A binder for this site on pear (Pyrus communis) profilin has to satisfy two kinds of chemistry at once. Helices present aromatic and aliphatic side chains, including Y5, L121 and Y124, which favor burial. Among them lie charged and polar groups, D8, H9, R120, D123, D127 and Q128, which need partners if water is displaced.

Target sequence: SWQAYVDDHLMCDIDGHHLTAAAILGHDGSVWAQSSTFPKFKPEEITAIMKDFDEPGSLAPTGLHLGGTKYMVIQGEGGAVIRGKKGSGGVTVKKTSQALVFGIYEEPLTPGQCNMIVERLGDYLIDQGL

Starting nanobody sequence: DVQLVESGGGSVQAGGSLRLSCAASGKTSRIRTMGWFRQAPGKEREGVAAGNIGSDFTYYADSVKGRFTVSLDNAENTVYLQMNSLKPEDTALYYCAAFLYPAFKRFSERFVDYWGQGTQVTVSS

Co-folded model of the target and the binder:
């Protein structure tokens, strides 16, 4: 099930810690699965994220908004990965052919650990044609 | 922390049958997909058959459909490959493989988390 991807492979243990929240959404913002901690988001937040994937850089002036939280957009991979930072935490969004994979972290998890977890799953889904 | 041990390989005449088994031991609770790859001399390793833990999903390579059957024993953390109507082209080193992700459409070597040592299957004409 999609929930197993979130529970077992995004919210997995990493040296005694885990992501704060995670989700797999369709490109239209529909929820395929999410952790119980994933913030309630607005449809326009997902639309804006998808616009940045289509037109890289569109979020940089205004930030990435998710669940009312604003993240400073940092260097990503245009069309594939958007990374955001807020204080000691952040977010990684990986786009696949059909989905968006989200990971939200706080210290002691590092941005690199979040990126690795989110992007590995995203790459696997791409391999599966998703 | 996961070990995969294959058994059941050997030599058989064309038209014959063999049954491979692969037992997983160690930290097996995270395994979601188990299955088989094979590598014939001079060829790239290819996925043969796979199944997911806790679902009815199965994958078969086109070359083995209708002849091979994969099955899983969740209680024993064991995957089996029943190989019927064997052909000389099936001669290969067969590897057990395990994924931490459930499969949907493909059984791709790139994402294998654990490999067995391989067991030889030889089919003489």
């Amino acid at each position: 099930s999609w929930q197993a991807y979130v529970d077992d492979h995004l919210m997995c243990d990493i040296d005694g810690h885990h992501l704060t929240a995670a989700a797999i959404l369709g490109h239209d913002g529909s929820v395929w699965a999410q952790s119980s901690t994933f913030p309630k988001f607005k449809p326009e937040e997902i639309t804006a994220i998808m616009k940045d994937f289509d037109e890289p850089g569109s979020l940089a002036p205004t930030g990435l908004h998710l669940g009312g939280t604003k993240y400073m957009v940092i260097q990503g991979e245009g069309g594939a990965v958007i990374r955001g930072k807020k204080g000691s935490g952040g977010v990684t969004v990986k786009k696949t052919s059909q989905a968006l994979v989200f990971g939200i972290y706080e210290e002691p998890l590092t941005p690199g650990q979040c990126n690795m977890i989110v992007e590995r799953l995203g790459d696997y889904l791409i391999d599966q044609g998703l | 922390d996961v070990q995969l041990v294959e058994s059941g390989g050997g030599s058989v005449q064309a038209g014959g049958s063999l049954r491979l088994s692969c037992a997983a031991s160690g930290k097996t609770s995270r395994i979601r997909t188990m299955g088989w790859f094979r590598q014939a001399p001079g060829k790239e390793r290819e996925g043969v058959a796979a199944g997911n833990i806790g679902s009815d999903f199965t994958y078969y390579a086109d070359s083995v459909k209708g002849r091979f059957t994969v099955s899983l024993d969740n209680a024993e953390n064991t995957v089996y490959l029943q190989m019927n109507s064997l052909k000389p082209e099936d001669t290969a080193l067969y590897y057990c493989a395990a994924f931490l992700y459930p499969a949907f459409k493909r059984f791709s070597e790139r994402f294998v988390d654990y490999w067995g040592q391989g067991t030889q299957v030889t089919v003489s004409s």

Residues are numbered sequentially along each chain, without an antibody scheme. All structures and binding effects here are computed and await experimental confirmation.

The starting nanobody engages mainly through CDR3, with R32 of CDR1 adding a salt bridge to the target's D8. Every substitution is made in the binder, on the best design so far, called the template.

If we introduce Y101->F + F111->Y + D113->N, we see looser predicted binding. In the template, Y101 lies against the target's Y5, H9, L121 and Y124, F111 covers its D123, Y124 and D127, and D113 pairs with its R120. Neutral asparagine cannot keep that salt bridge, but the variant has no reliable modelled arrangement, and the three effects cannot be separated.

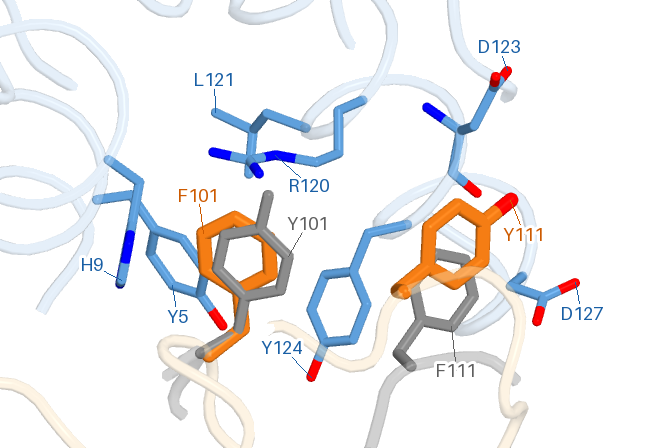
Y101->F and F111->Y near the target's Y5, H9, D123 and Y124, with old side chains gray, new ones orange and target residues blue. Each close-up shows one of several predicted models, with close polar atoms joined by dashes; some don't hold up in repeat predictions, and the text doesn't count them.

With Y101->F + P102->A, predicted binding stays about where it is. F101 keeps the target's H9, L121 and Y124 as neighbors while exchanging Y5 for R120. A102 preserves proline's contact with the target's Y5 and its backbone hydrogen bonds to Y5 and Y124. Neither the hydroxyl nor the proline ring seems essential here, and the template is retained.

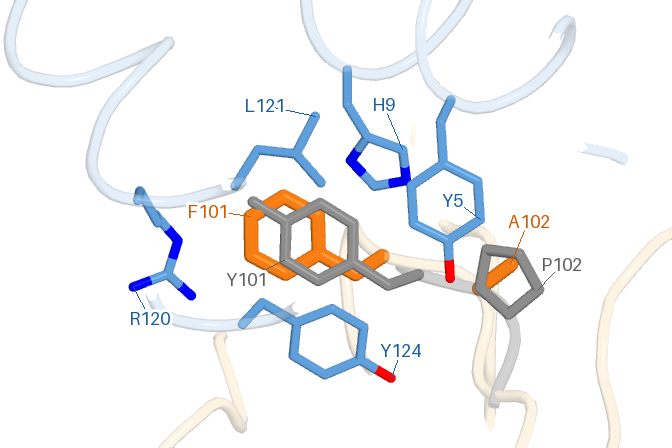
Y101->F and P102->A beside the target's Y5, H9, R120, L121 and Y124.

In the R30->N + F111->L + D113->L variant, the predicted hold is weaker, and its placement is uncertain. R30 only grazes the target's D8 in the template, so the likelier costs are the aromatic ring at 111 and the charge that pairs with the target's R120.

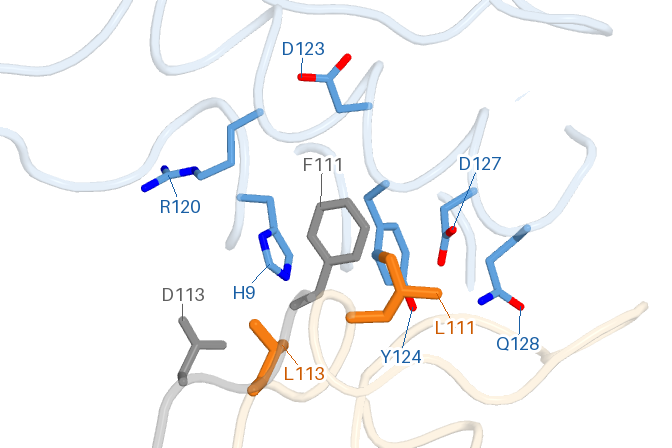
F111->L and D113->L near the target's R120, D123, Y124 and D127.

Taken together, R32->K + P102->L + K105->G appear to disfavor binding in the model, leaving no dependable geometry. Lysine may not reproduce arginine's salt bridge to the target's D8, and glycine could loosen the backbone that bonds to its Q128. Leucine also alters the side chain facing the target's Y5, so the cause is unresolved.

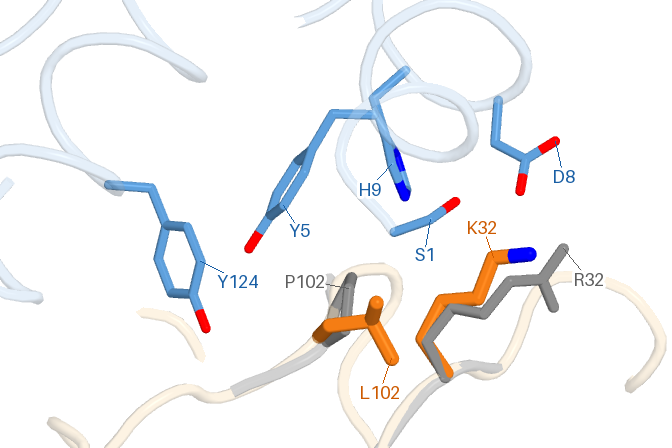
P102->L and R32->K, overlaid on the earlier design's pose, near the target's Y5, D8 and Y124.

Introducing P102->W + R106->H gives tighter predicted binding. W102 keeps the backbone bonds to the target's Y5 and Y124 and extends its contact from Y5 to A4. H106 repeats arginine's hydrogen bonds with the target's D127 and Q128, while the binder's R30 gains one to the backbone of D8. The broad indole plausibly helps by covering more helix, although it is not tested alone. This variant becomes the template.

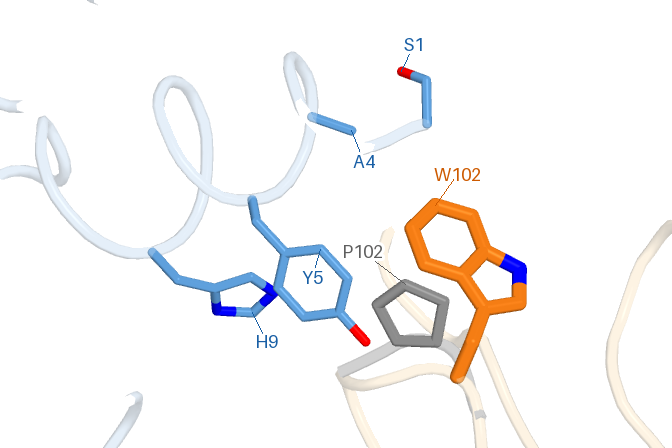
P102->W beside the target's S1, A4, Y5 and H9.

If Y101->Q + S108->N are made, predicted binding goes down and the complex is poorly defined. Glutamine puts a flexible amide where a ring meets the target's Y5, L121 and Y124, probably a poor exchange. S108 now only brushes the target's D127, but its replacement may also contribute.

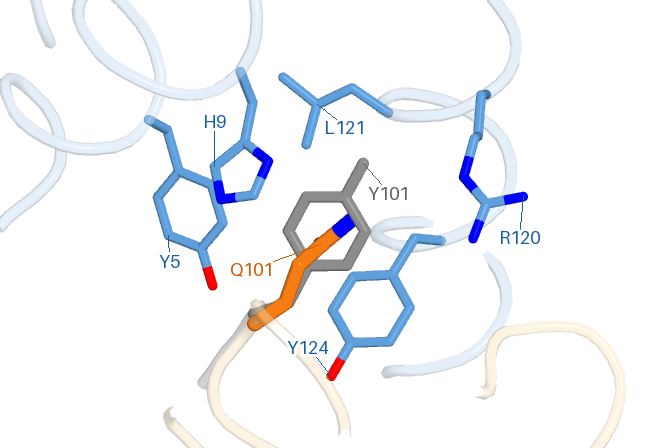
Y101->Q among the target's Y5, H9, R120, L121 and Y124.

The L100->P variant has a weaker predicted hold, with no trustworthy placement. L100 touches the target's H9 and hydrogen-bonds to it through the backbone. Proline lacks an amide hydrogen and restricts the main chain, either of which could disturb this part of CDR3.

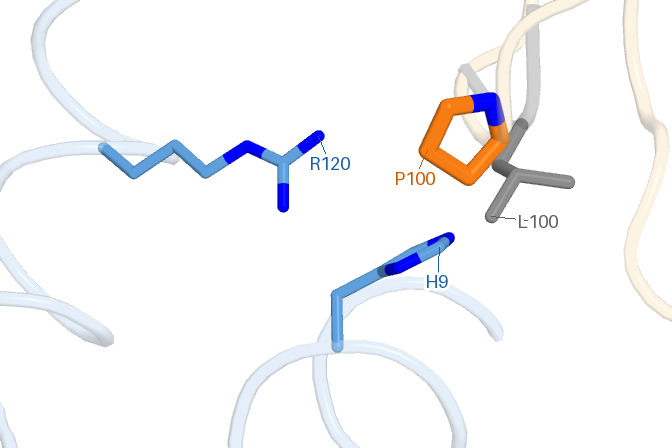
L100->P near the target's H9 and R120.

As a pair, Y101->F + F104->R strongly disfavor modelled binding and leave the interface undefined. F104 rests against the target's W2, Y5, Q128 and L130, a largely nonpolar patch ill suited to a charge. Since F101 is tolerated in an earlier variant, suspicion falls on the arginine.

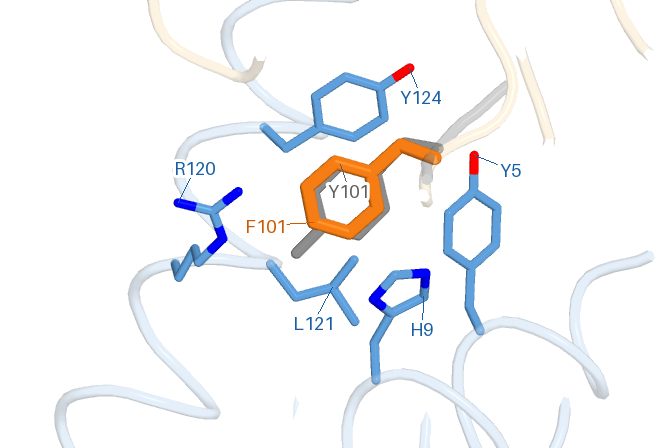
Y101->F among the target's Y5, H9, R120, L121 and Y124.

Introducing F111->L alone yields much looser predicted binding. No credible complex emerges, but the template shows the phenylalanine spanning the target's D123, Y124 and D127. Leucine is also hydrophobic, so this surface probably calls for the breadth and flatness of the ring.

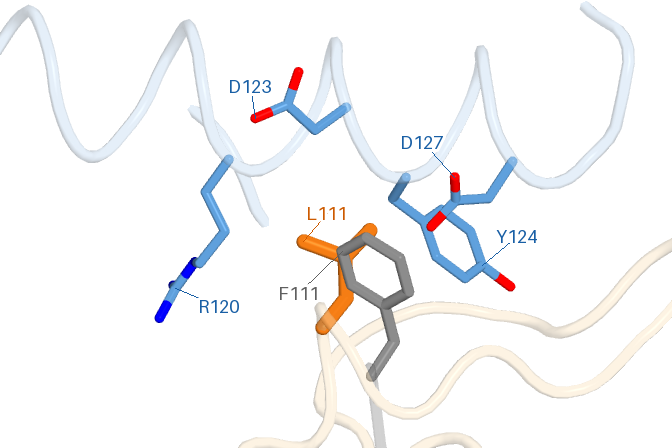
F111->L beside the target's R120, D123, Y124 and D127.

With L100->I + Y101->D, predicted binding falls sharply and the arrangement becomes unreliable. Aspartate removes the ring and brings a charge toward the target's L121 and Y124, where shedding water would be costly. Isoleucine's branching near the backbone might also disturb the bond to the target's H9.

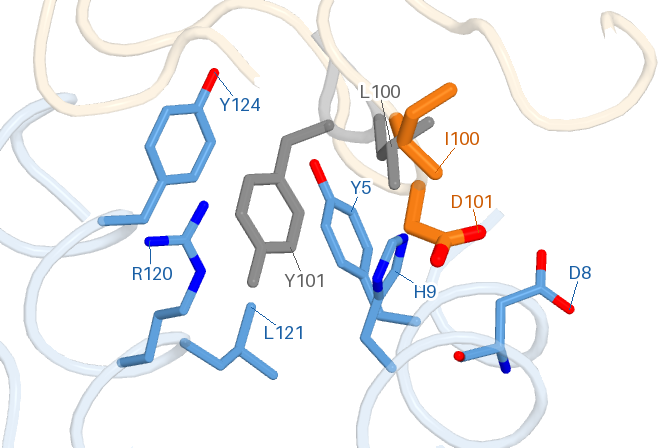
Y101->D and L100->I, overlaid on the earlier design's pose, near the target's Y5, H9, L121 and Y124.

In the S108->K variant, the predicted hold is far weaker, with no well-supported placement. Serine's marginal contact with the target's D127 does not explain this, and a lysine near an aspartate might even look attractive. The loop may need a small residue here to keep its shape.

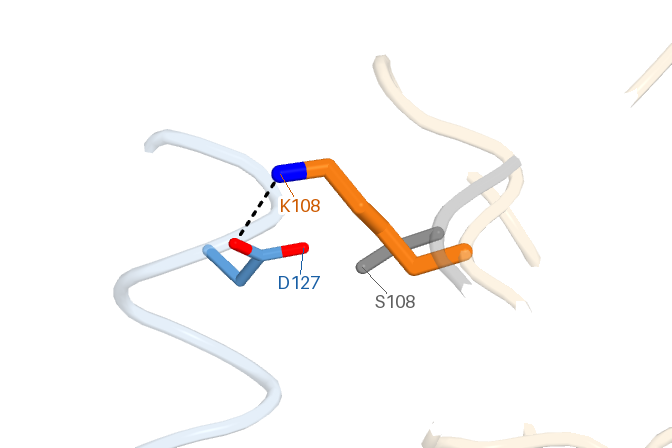
S108->K beside the target's D127.

Taken on its own, F104->Y appears to favor binding in the model. The ring loses the target's W2 but stays against Y5, Q128 and L130, and the backbone bond to Q128 persists. A new hydrogen bond to the target's Y5 suggests that the hydroxyl adds a polar anchor while preserving most of the packing. Y104 is carried forward.

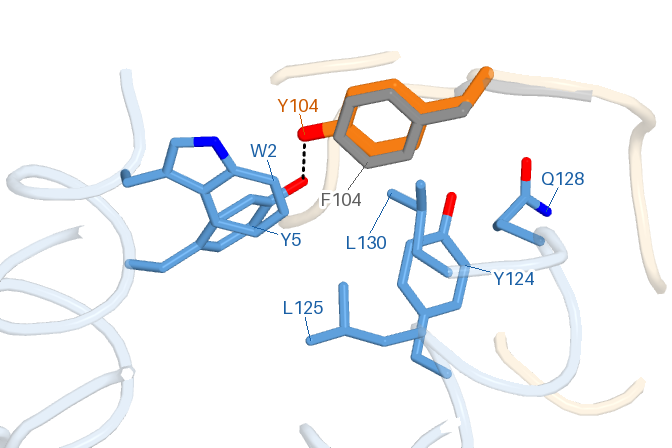
F104->Y among the target's W2, Y5, Y124, Q128 and L130.

If we introduce Y101->F + W102->A + K105->A, predicted binding is much looser and the complex ill defined. In this template, Y101 hydrogen-bonds to the target's R120, W102 covers its A4 and Y5, and K105 lies along its Q128. The variant gives up the hydroxyl and both long side chains. Alanine is an adequate replacement for proline at 102 earlier, but may not match tryptophan.

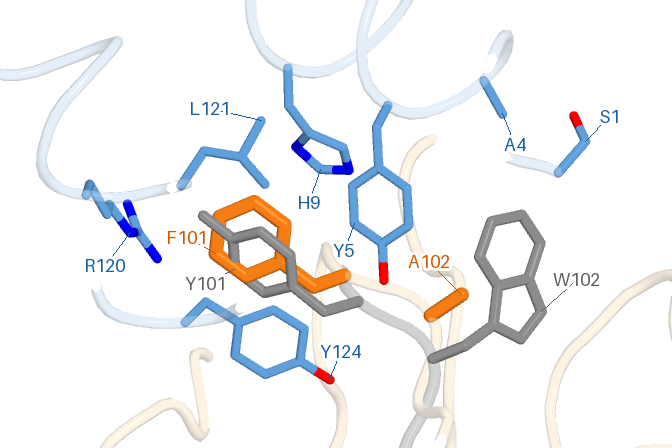
Y101->F and W102->A near the target's A4, Y5, H9, R120 and Y124.

Making W102->A + K105->A + H106->K sends predicted binding steeply down, again without a dependable structure. The template's H106 touches and hydrogen-bonds to the target's D127, contacts that lysine could alter. The two alanines recur from the preceding variant, which points to them without distinguishing between them.

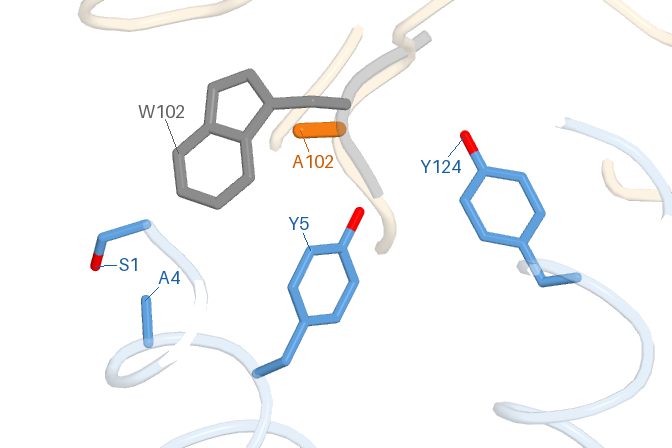
W102->A beside the target's S1, A4, Y5 and Y124.

In the Y101->F + A103->L + H106->K variant, the predicted hold is stronger. K106 exchanges histidine's hydrogen bonds to the target's D127 for a salt bridge and keeps the backbone bond to Q128. F101 retains its packing but loses the bond to the target's R120. L103, like alanine, only skims the target's Y124 and Q128, and the binder's F99 loses contact with Y124. The new charge pair is a plausible, though not isolated, source of the gain. All three substitutions enter the template.

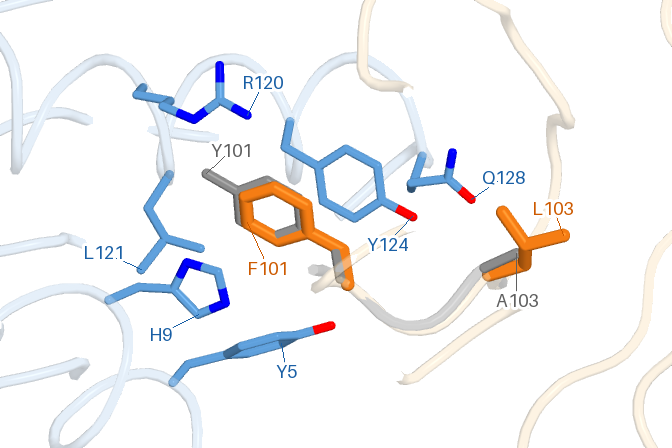
Y101->F and A103->L near the target's Y5, H9, L121, Y124 and Q128.

By itself, Y104->R strongly disfavors modelled binding. Arginine keeps the backbone bond to the target's Q128 and still reaches L130, but it loses the hydrogen bond to Y5 and the packing against Y5 and Q128. Together with the earlier arginine variant, this suggests that the patch needs an aromatic ring.

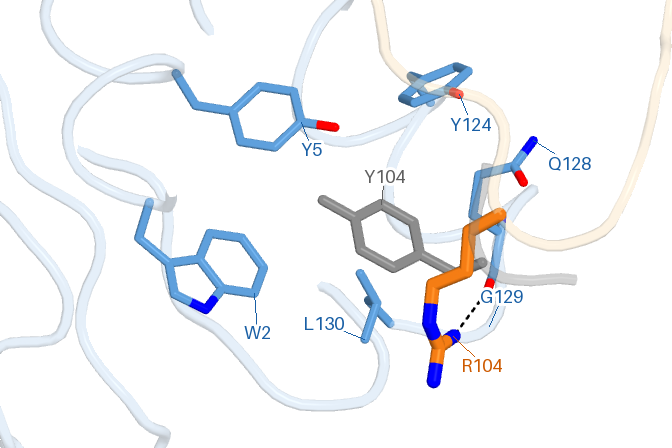
Y104->R among the target's W2, Y5, Y124, Q128 and L130.

Introducing R30->F + L103->F + F111->H gives much looser predicted binding. F30 still touches the target's D8, and F103 remains peripheral. H111 gains a hydrogen bond to the target's D127 but loses D123, and the salt bridge to D127 passes from the binder's K106 to its R110. A smaller, polar ring may upset this network, though the other substitutions cannot be excluded.

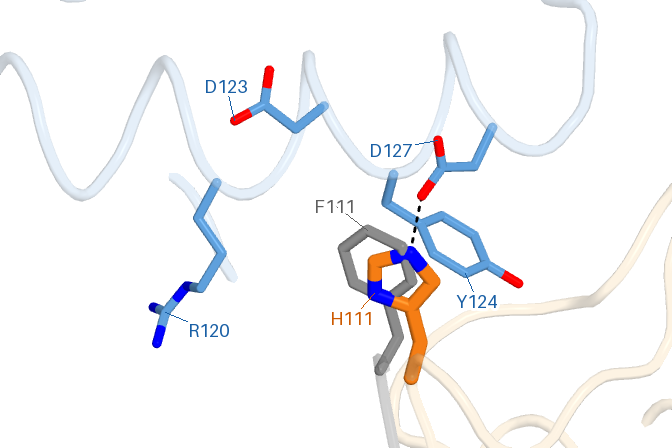
F111->H beside the target's R120, D123, Y124 and D127.

The best design overall carries Y101->F + P102->W + A103->L + F104->Y + R106->K relative to the start. It is predicted to bind far better than the starting nanobody, with a confidently modelled interface.

Final sequence: DVQLVESGGGSVQAGGSLRLSCAASGKTSRIRTMGWFRQAPGKEREGVAAGNIGSDFTYYADSVKGRFTVSLDNAENTVYLQMNSLKPEDTALYYCAAFLFWLYKKFSERFVDYWGQGTQVTVSS

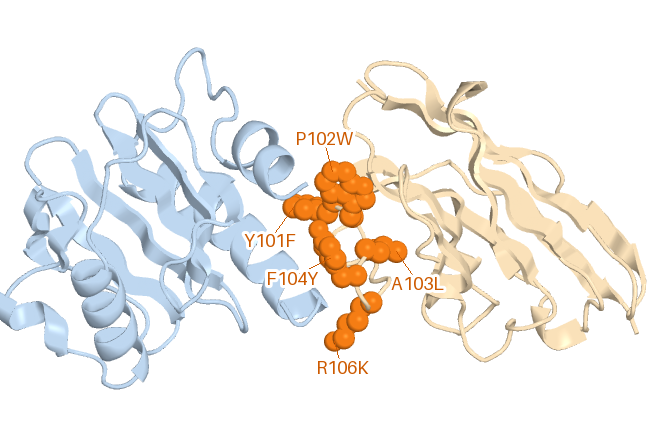
The final complex, with the target pale blue, the binder pale orange and side chains that differ from the start as orange spheres.

For this target, the predictions favor a CDR3 that lays aromatic rings across the helices: phenylalanine or tyrosine at 101, tryptophan at 102, tyrosine at 104 and phenylalanine at 111. The preferences at 104 and 111 are the best supported, since single substitutions test them. Around these rings, the favored design pairs the binder's R32, K106, R110 and D113 with the target's D8, D127, D123 and R120, respectively, and keeps backbone hydrogen bonds to the target's Y5, H9, Y124 and Q128. The predictions argue against proline at 100, arginine at 104, lysine at 108 and leucine at 111. Less certainly, they discourage small polar or acidic residues at 101, trimming 102 and 105 together, and removing the charge at 113.